# Reshaping a nanobody against the exodeoxyribonuclease 7 small subunit

The starting design is a nanobody that lies against a helical face of the exodeoxyribonuclease 7 small subunit from an unclassified Planctomycetota bacterium. All structures here are computer models, and the binding outcomes are predicted from them rather than measured.

Target: MADNNISSLSFEQAIKKLTDIVGKIENGQISLEQSLAQYEQGMELIKHCRAILQKAEKKIEEISKEKEK

Starting nanobody: QVQLVESGGGLVQAGDSLRLSCAASGRTFYNDATGWFRQALGKEREFVAVILLSDGSTYYTDSVKGRFTISRDNAKNTVYLQMNSLKPEDTAVYYCARARLYIPLFVGNEDFWDYWGQGTQVTVSS

Folding the sequences together gives this model.
């Protein structure tokens, strides 16, 4: 499904999808099966967001080292 | 990388209090949350409490609400769990954990958490 392309999402796109998922699950607008699938997708989006944040920190550290020379 | 070290566990009597500490080394991001989990013998590890390090927002599992208080000292990079009115069913290994992104719906899922301590034993005798 489109979910297998989570790795290409920007941080903002992933957060927006996460917000939508949380809303769907908390409001009870979908079936149990759909809620479980949405929850699993949410966890994949969270992992993606955290990878983006970790990569950004490494980039900032690299820039700081270059400026110190 | 973040390293987390729990301390403050021990053997106490029912009704006693203990304060656990979770000392962190490494970088803390403004979106970081610290949580406590516990694992009793033969059971799955369960969520206890979480604090968002930036603003101090907290959330507790129902079984500890009113008895446990999570707090933070950002200057020391340490989070505390004050455990009052301890019961034998609170006996467990207590773990602290750190997450880079705080989303309350997911805090009960162990995979939500990026870093874990090695745990401290709390034993409450009747």
């Amino acid at each position: 499904m489109a979910d297998n392309n989570i790795s290409s999402l920007s941080f903002e796109q992933a957060i927006k999808k996460l917000t939508d998922i949380v809303g769907k699950i908390e409001n009870g607008q979908i079936s149990l099966e759909q809620s479980l699938a949405q929850y699993e997708q949410g966890m994949e989006l969270i992992k993606h967001c955290r990878a983006i944040l970790q990569k950004a920190e490494k980039k900032i550290e690299e820039i700081s080292k270059e400026k110190e020379k | 990388q973040v390293q987390l070290v729990e301390s403050g566990g021990g053997l106490v009597q029912a009704g006693d209090s203990l304060r656990l500490s979770c000392a962190a080394s490494g970088r803390t991001f403004y979106n970081d949350a610290t949580g406590w989990f516990r694992q009793a013998l033969g059971k799955e590890r369960e969520f206890v409490a979480v604090i968002l390090l930036s603003d101090g927002s907290t959330y507790y599992t129902d079984s500890v609400k009113g008895r446990f208080t999570i707090s933070r000292d950002n200057a020391k990079n340490t989070v505390y769990l004050q455990m009052n009115s301890l019961k034998p069913e609170d006996t467990a290994v207590y773990y602290c954990a750190r997450a880079r992104l705080y989303i309350p719906l997911f805090v009960g899922n162990e995979d939500f958490w990026d870093y874990w301590g090695q745990g401290t034993q709390v034993t409450v005798s009747s």

Residues are numbered sequentially along each chain, not by an antibody scheme. Most contacts come from CDR3, whose Leu101, Ile103, Leu105, Phe106 and Phe112 cover a largely hydrophobic target surface that includes Ile15, Leu18, Val22, Ile25, Tyr39, Met43 and Ile46. The binder's Asn109 hydrogen-bonds to target Tyr39, and its Asp114 forms a salt bridge with target Arg50. In CDR1, Phe29 rests on target Glu57.

Each candidate is built on and compared with the baseline, the best design so far.

## 1. A33G and F106Y

The A33G/F106Y variant is predicted to be affinity-enhancing. In CDR3, Tyr106 keeps the phenylalanine's packing against target Tyr39, Gly42, Met43 and Ile46, and adds hydrogen bonds to the backbone of Tyr39 and Met43. Position 33 in CDR1 makes no steady contact either way. The new hydroxyl is a plausible explanation, though the substitutions are not separated. Both enter the baseline.

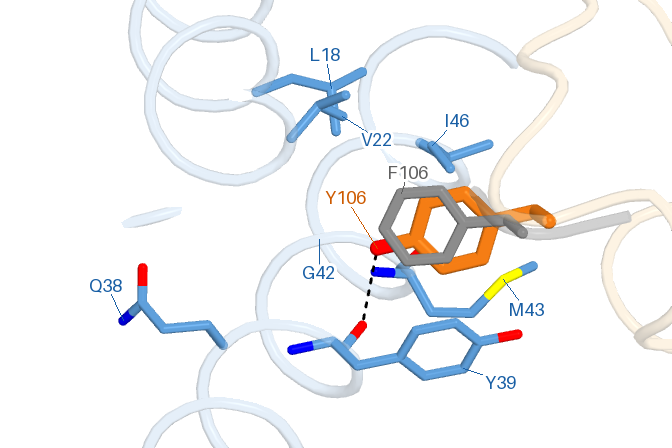
F106Y beside target Tyr39, Gly42, Met43 and Ile46, with the old side chain gray, the new one orange and target residues blue. Here and below, any dashes link polar atoms that lie close in one sampled model; a bond that most other predictions lack is treated as absent in the text.

## 2. L105I and N109L

Predicted binding for L105I/N109L seems far weaker than for the baseline, and no reliable pose emerges. In the baseline, Leu105 packs against target Val22, Ile25 and Tyr39. Isoleucine branches closer to the backbone and may fit differently, while leucine at 109 cannot reproduce the asparagine's hydrogen bond to Tyr39.

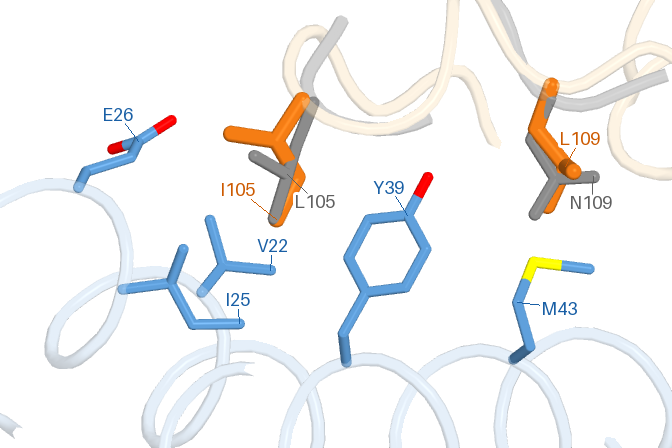
L105I and N109L with target Val22, Ile25, Tyr39 and Met43.

## 3. R27Y and R100D

R27Y with R100D gives a much worse predicted binder, one the model cannot place with confidence. Arg27 in CDR1 only grazes target Ile60, but Arg100 in CDR3 packs and hydrogen-bonds with target Arg50 and forms a salt bridge with Glu57. Aspartate shortens that reach and could repel the glutamate.

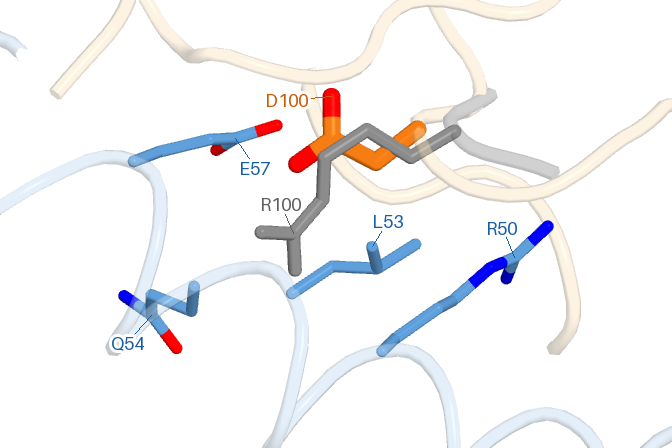
R100D laid onto the earlier pose, near target Arg50, Leu53 and Glu57.

## 4. R100N and F112D

What R100N and F112D do is sharply reduce predicted binding, leaving the pose uncertain. Asparagine cannot keep Arg100's salt bridge to target Glu57. Phe112 had packed against target Met43, Ile46 and Arg50, and a carboxylate is probably a poor replacement on the nonpolar part of that patch.

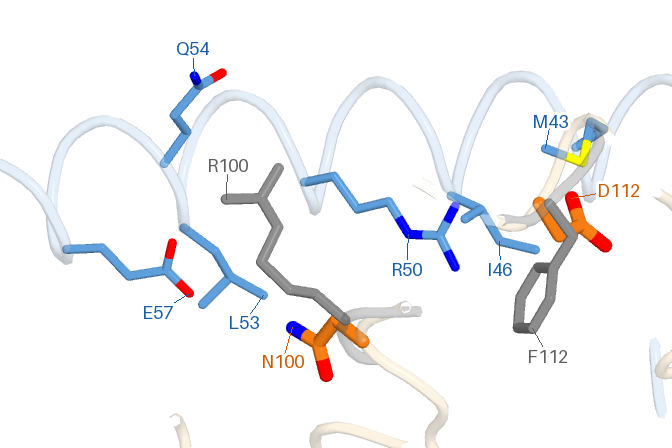
R100N and F112D laid onto the earlier pose, near target Met43, Ile46, Arg50 and Glu57.

## 5. R100Y and Y106K

The R100Y/Y106K variant is computed to be strongly affinity-lowering, without a dependable pose. Tyrosine gives up the salt bridge to target Glu57, and lysine brings a charge to where a ring lay against target Gly42, Met43 and Ile46. Either could be responsible.

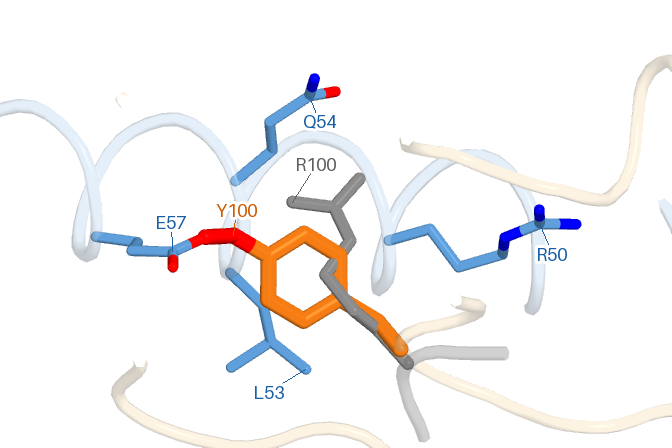
R100Y with target Arg50, Leu53, Gln54 and Glu57.

## 6. R100F

Modelled binding for R100F seems stronger than for the baseline. The side chain trades its contacts with target Arg50 and Glu57 for packing against Phe11, Ile46, Cys49 and Leu53, while the binder's Thr28 and Phe29 gain contacts with Glu57. Burying a ring in this hydrophobic patch is apparently worth more than the exposed salt bridge. The earlier tyrosine may have suffered from its hydroxyl or from the accompanying Y106K. Phe100 is carried forward.

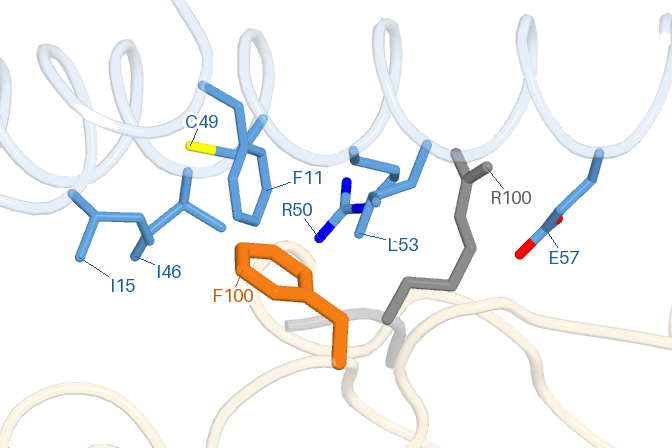
R100F among target Phe11, Ile46, Cys49, Arg50, Leu53 and Glu57.

## 7. V107I and N109S

V107I with N109S makes a worse binder in the prediction. Neither residue at CDR3 position 107 holds a steady contact. The shorter Ser109 merely brushes target Tyr39 and Met43, losing the hydrogen bond to Tyr39, and the binder's Thr28 and Phe29 lose their new contacts with target Glu57. The missing bond to Tyr39 may contribute.

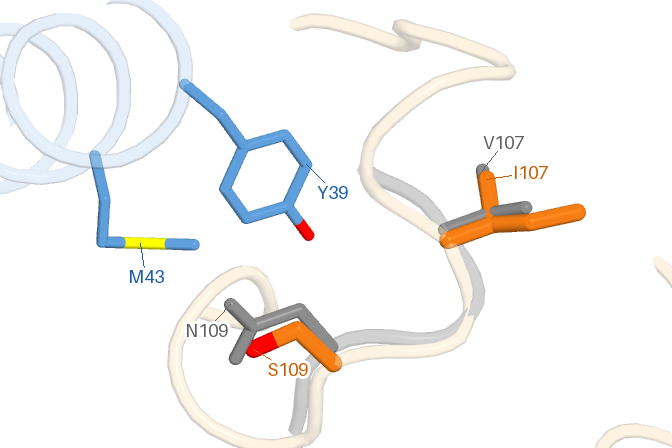
N109S and V107I, with target Tyr39 and Met43.

## 8. F29I

What F29I does, basically, is leave predicted binding as it was. Isoleucine keeps the packing against target Ala56, Glu57 and Ile60 and the backbone hydrogen bond to Glu57. It also reaches target Leu53, while the binder's Phe100 loses touch with target Ile46. This CDR1 site seems not to need a ring, but the baseline retains Phe29.

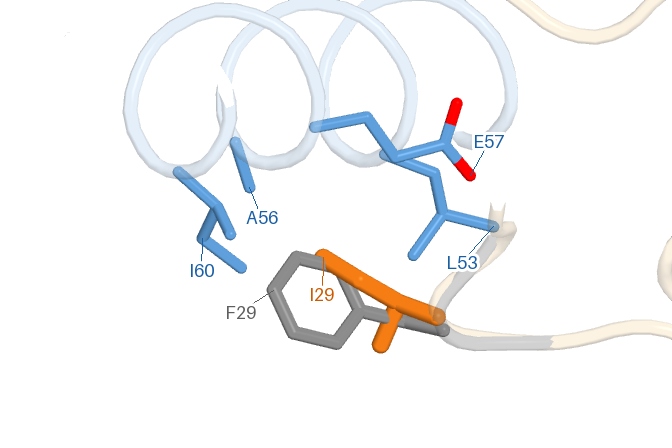
F29I against target Leu53, Ala56, Glu57 and Ile60.

## 9. L52N and L101I

The L52N/L101I variant is modelled as affinity-enhancing. Position 52 in CDR2 has no steady contact before or after. In CDR3, Leu101 had grazed target Ile15, and Ile101 grazes Leu18 as well. The hydrogen bonds from binder Phe29 to target Glu57 and from binder Tyr106 to target Met43 disappear, so the contacts do not explain the gain. Both substitutions join the baseline.

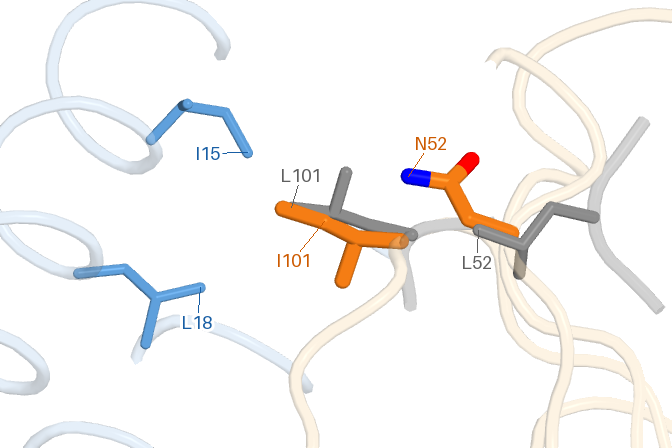
L101I and L52N, with target Ile15 and Leu18.

## 10. Y106W and F112L

Binding for Y106W/F112L is expected to be far weaker than for the baseline, and the pose is unresolved. Tryptophan lacks Tyr106's hydroxyl and may be too bulky for the space beside target Tyr39 and Gly42. Leucine also removes the ring that Phe112 laid on target Ile46.

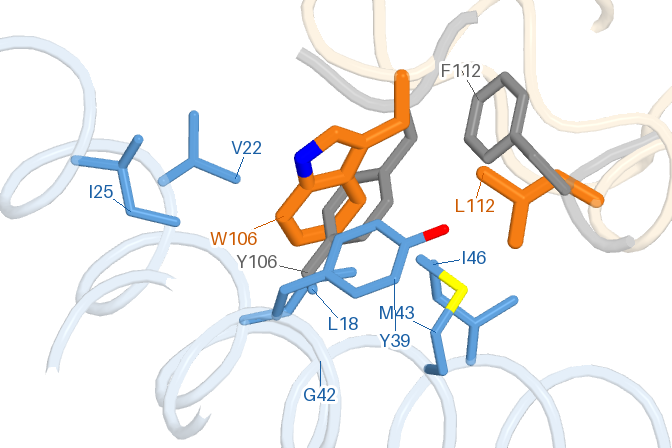
Y106W and F112L with target Tyr39, Gly42, Met43 and Ile46.

## 11. N109G

N109G yields a much worse predicted binder, with no trustworthy pose. This lone substitution removes the side chain that hydrogen-bonds to target Tyr39. The serine variant lost that bond yet kept a pose, albeit on an earlier baseline, so glycine may additionally make CDR3 too flexible.

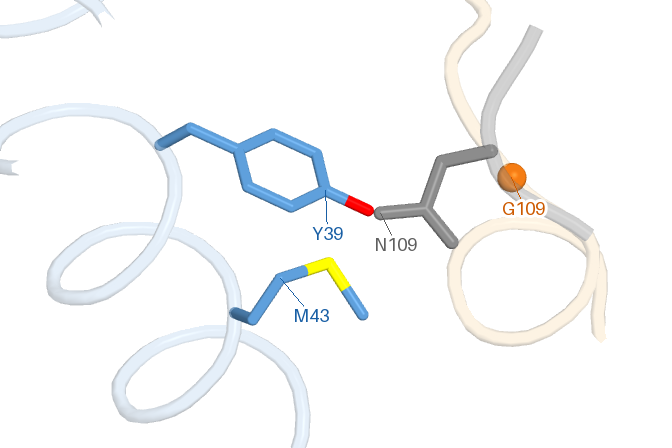
N109G near target Tyr39 and Met43.

## 12. R27L and Y106L

What R27L and Y106L do in the model is greatly reduce binding, leaving no convincing pose. In this baseline, Arg27 packs against target Glu57 and forms a salt bridge with it. Leucine forfeits that charge pair, and at 106 it offers neither a flat ring nor a hydroxyl for the backbone of target Tyr39.

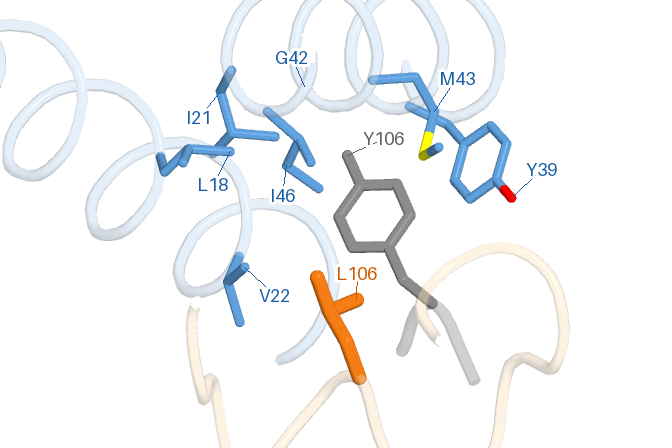
Y106L among target Leu18, Tyr39, Gly42, Met43 and Ile46.

## 13. F112L and Y115N

The F112L/Y115N variant is predicted to be affinity-lowering. Leu112 keeps the backbone hydrogen bond to target Arg50 but no longer packs on Ile46, and Asn115 loses the tyrosine's light touch on target Gln54 and Glu57. CDR3 gains packing on target Ile15 and Leu18, but Asn109 loses its bond to target Tyr39. Since a pose survives with Leu112, tryptophan probably contributed to the larger loss in candidate 10.

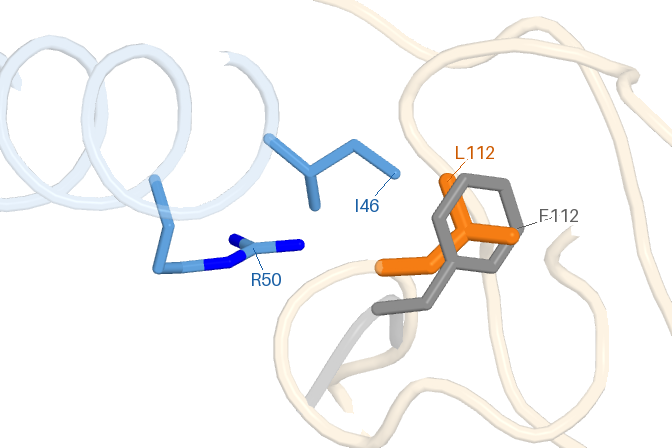
F112L beside target Ile46 and Arg50, with the old binder laid onto the new pose.

## 14. F100S and Y106N

Computed binding for F100S/Y106N seems far below the baseline's, and the model settles on no clear pose. Small polar side chains replace the rings that covered target Phe11, Cys49 and Leu53 and the surface around Gly42. Both patches probably lose much of their nonpolar packing.

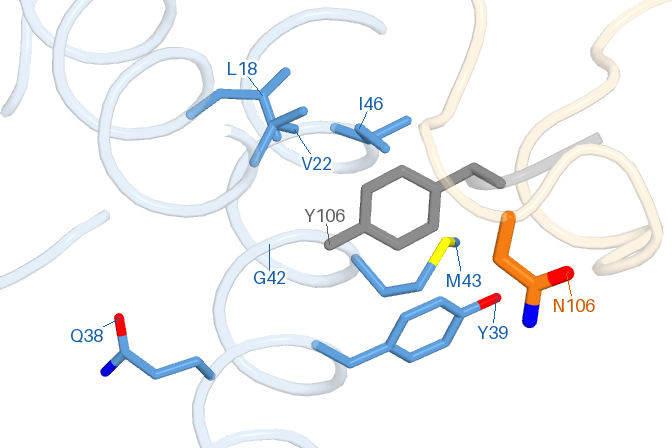
Y106N laid onto the earlier pose, near target Tyr39, Gly42, Met43 and Ile46.

## 15. L105Y and D111R

L105Y with D111R produces a much worse predicted binder whose placement is uncertain. Tyrosine may crowd Leu105's site among target Val22, Ile25 and Tyr39. Asp111 had made a backbone hydrogen bond to target Arg50, and arginine would put like charges close together.

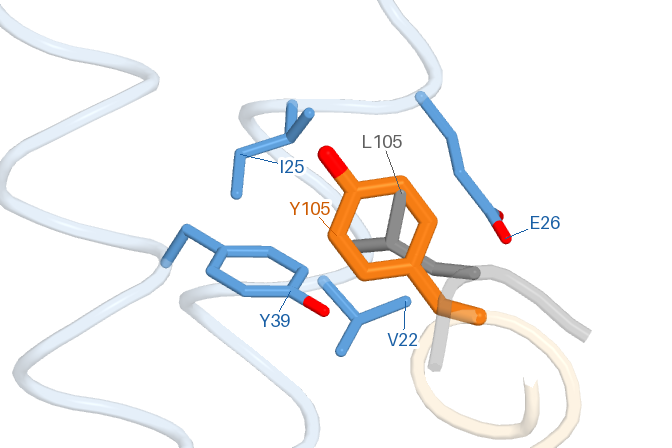
L105Y with target Val22, Ile25, Glu26 and Tyr39.

## 16. Y30I and I103V

What Y30I and I103V do is cut predicted binding heavily, although a pose remains. In CDR1, Ile30 still packs on target Phe11 and Leu53, but the smaller Val103 in CDR3 only skims Leu18 and Val22, where isoleucine had packed. The binder's Phe100 leaves target Phe11, Ile46 and Cys49 and picks up Gln54. New packing from binder Phe29 and Ile101 apparently cannot compensate, and either substitution could drive the shift.

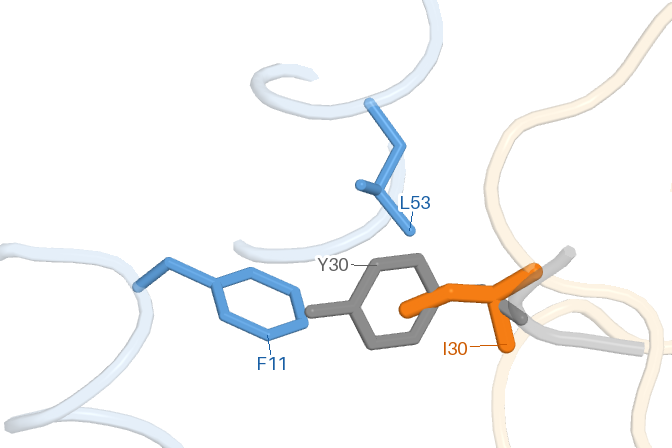
Y30I against target Phe11 and Leu53.

## 17. L105W and F112D

The L105W/F112D variant is modelled as strongly affinity-lowering and has no secure pose. Tryptophan is much larger than the leucine that sat against target Val22 and Ile25, and aspartate again puts a charge where Phe112 covered target Ile46. Both crowding and charge burial are plausible causes.

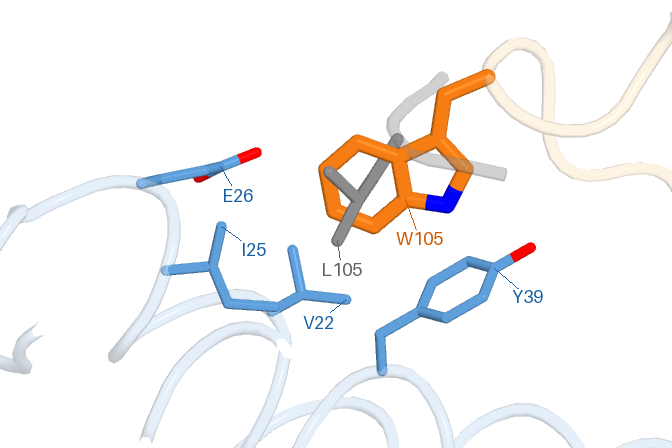
L105W with target Val22, Ile25, Glu26 and Tyr39.

## 18. Y30H and Y106P

Predicted binding for Y30H/Y106P seems far weaker than for the baseline, with the pose in doubt. Histidine offers target Phe11 and Leu53 a smaller, more polar ring. Proline removes Tyr106's ring and hydroxyl from the site at target Tyr39 and may also distort CDR3.

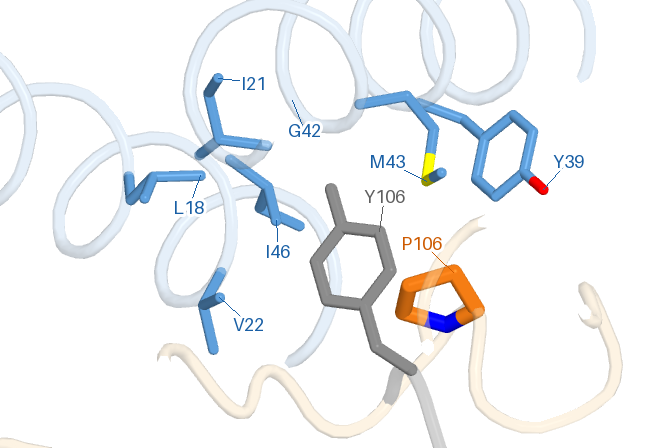
Y106P among target Tyr39, Gly42, Met43 and Ile46.

## The best design

Candidate 9 is the best overall, carrying A33G, L52N, R100F, L101I and F106Y. Its interface is confidently modelled, and it is predicted to bind far better than the start.

Final nanobody: QVQLVESGGGLVQAGDSLRLSCAASGRTFYNDGTGWFRQALGKEREFVAVINLSDGSTYYTDSVKGRFTISRDNAKNTVYLQMNSLKPEDTAVYYCARAFIYIPLYVGNEDFWDYWGQGTQVTVSS

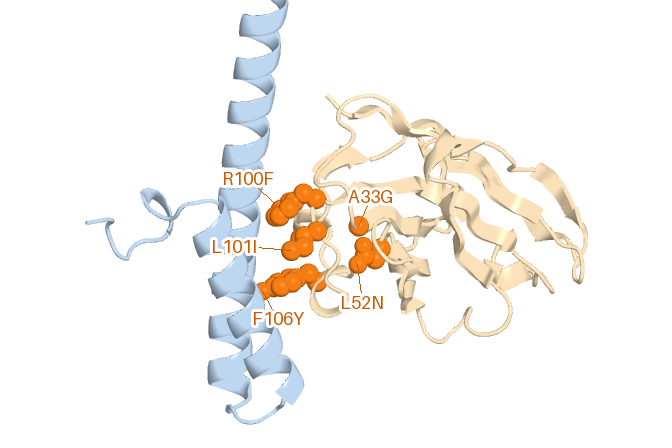
The final complex, with the target pale blue, the binder pale orange and side chains that differ from the start as orange spheres.

## What this target wants

The predictions favor a CDR3 that covers the helices with well-fitted hydrophobic side chains. The clearest evidence is for phenylalanine at binder position 100, against target Phe11, Ile46, Cys49 and Leu53. The favored design also places tyrosine at 106 beside target Tyr39 and Gly42, phenylalanine at 112 on Ile46, and medium aliphatic residues, Ile103 and Leu105, along Leu18, Val22 and Ile25. In CDR1, Tyr30 covers target Phe11 and Leu53, while position 29 accepts phenylalanine or isoleucine.

Among the polar contacts, the predictions most directly support the binder's Asn109, which bonds to target Tyr39. The best design also pairs its Arg27 with target Glu57, and holds target Arg50 through a salt bridge from Asp114 and backbone hydrogen bonds from Asp111 and Phe112.

The models argue against glycine at 109 and, less directly, against small polar residues at 100, nonaromatic residues or tryptophan at 106, aspartate at 112, large rings at 105 and a shorter side chain at 103. Apart from glycine, these all come from paired substitutions, so their individual effects remain uncertain.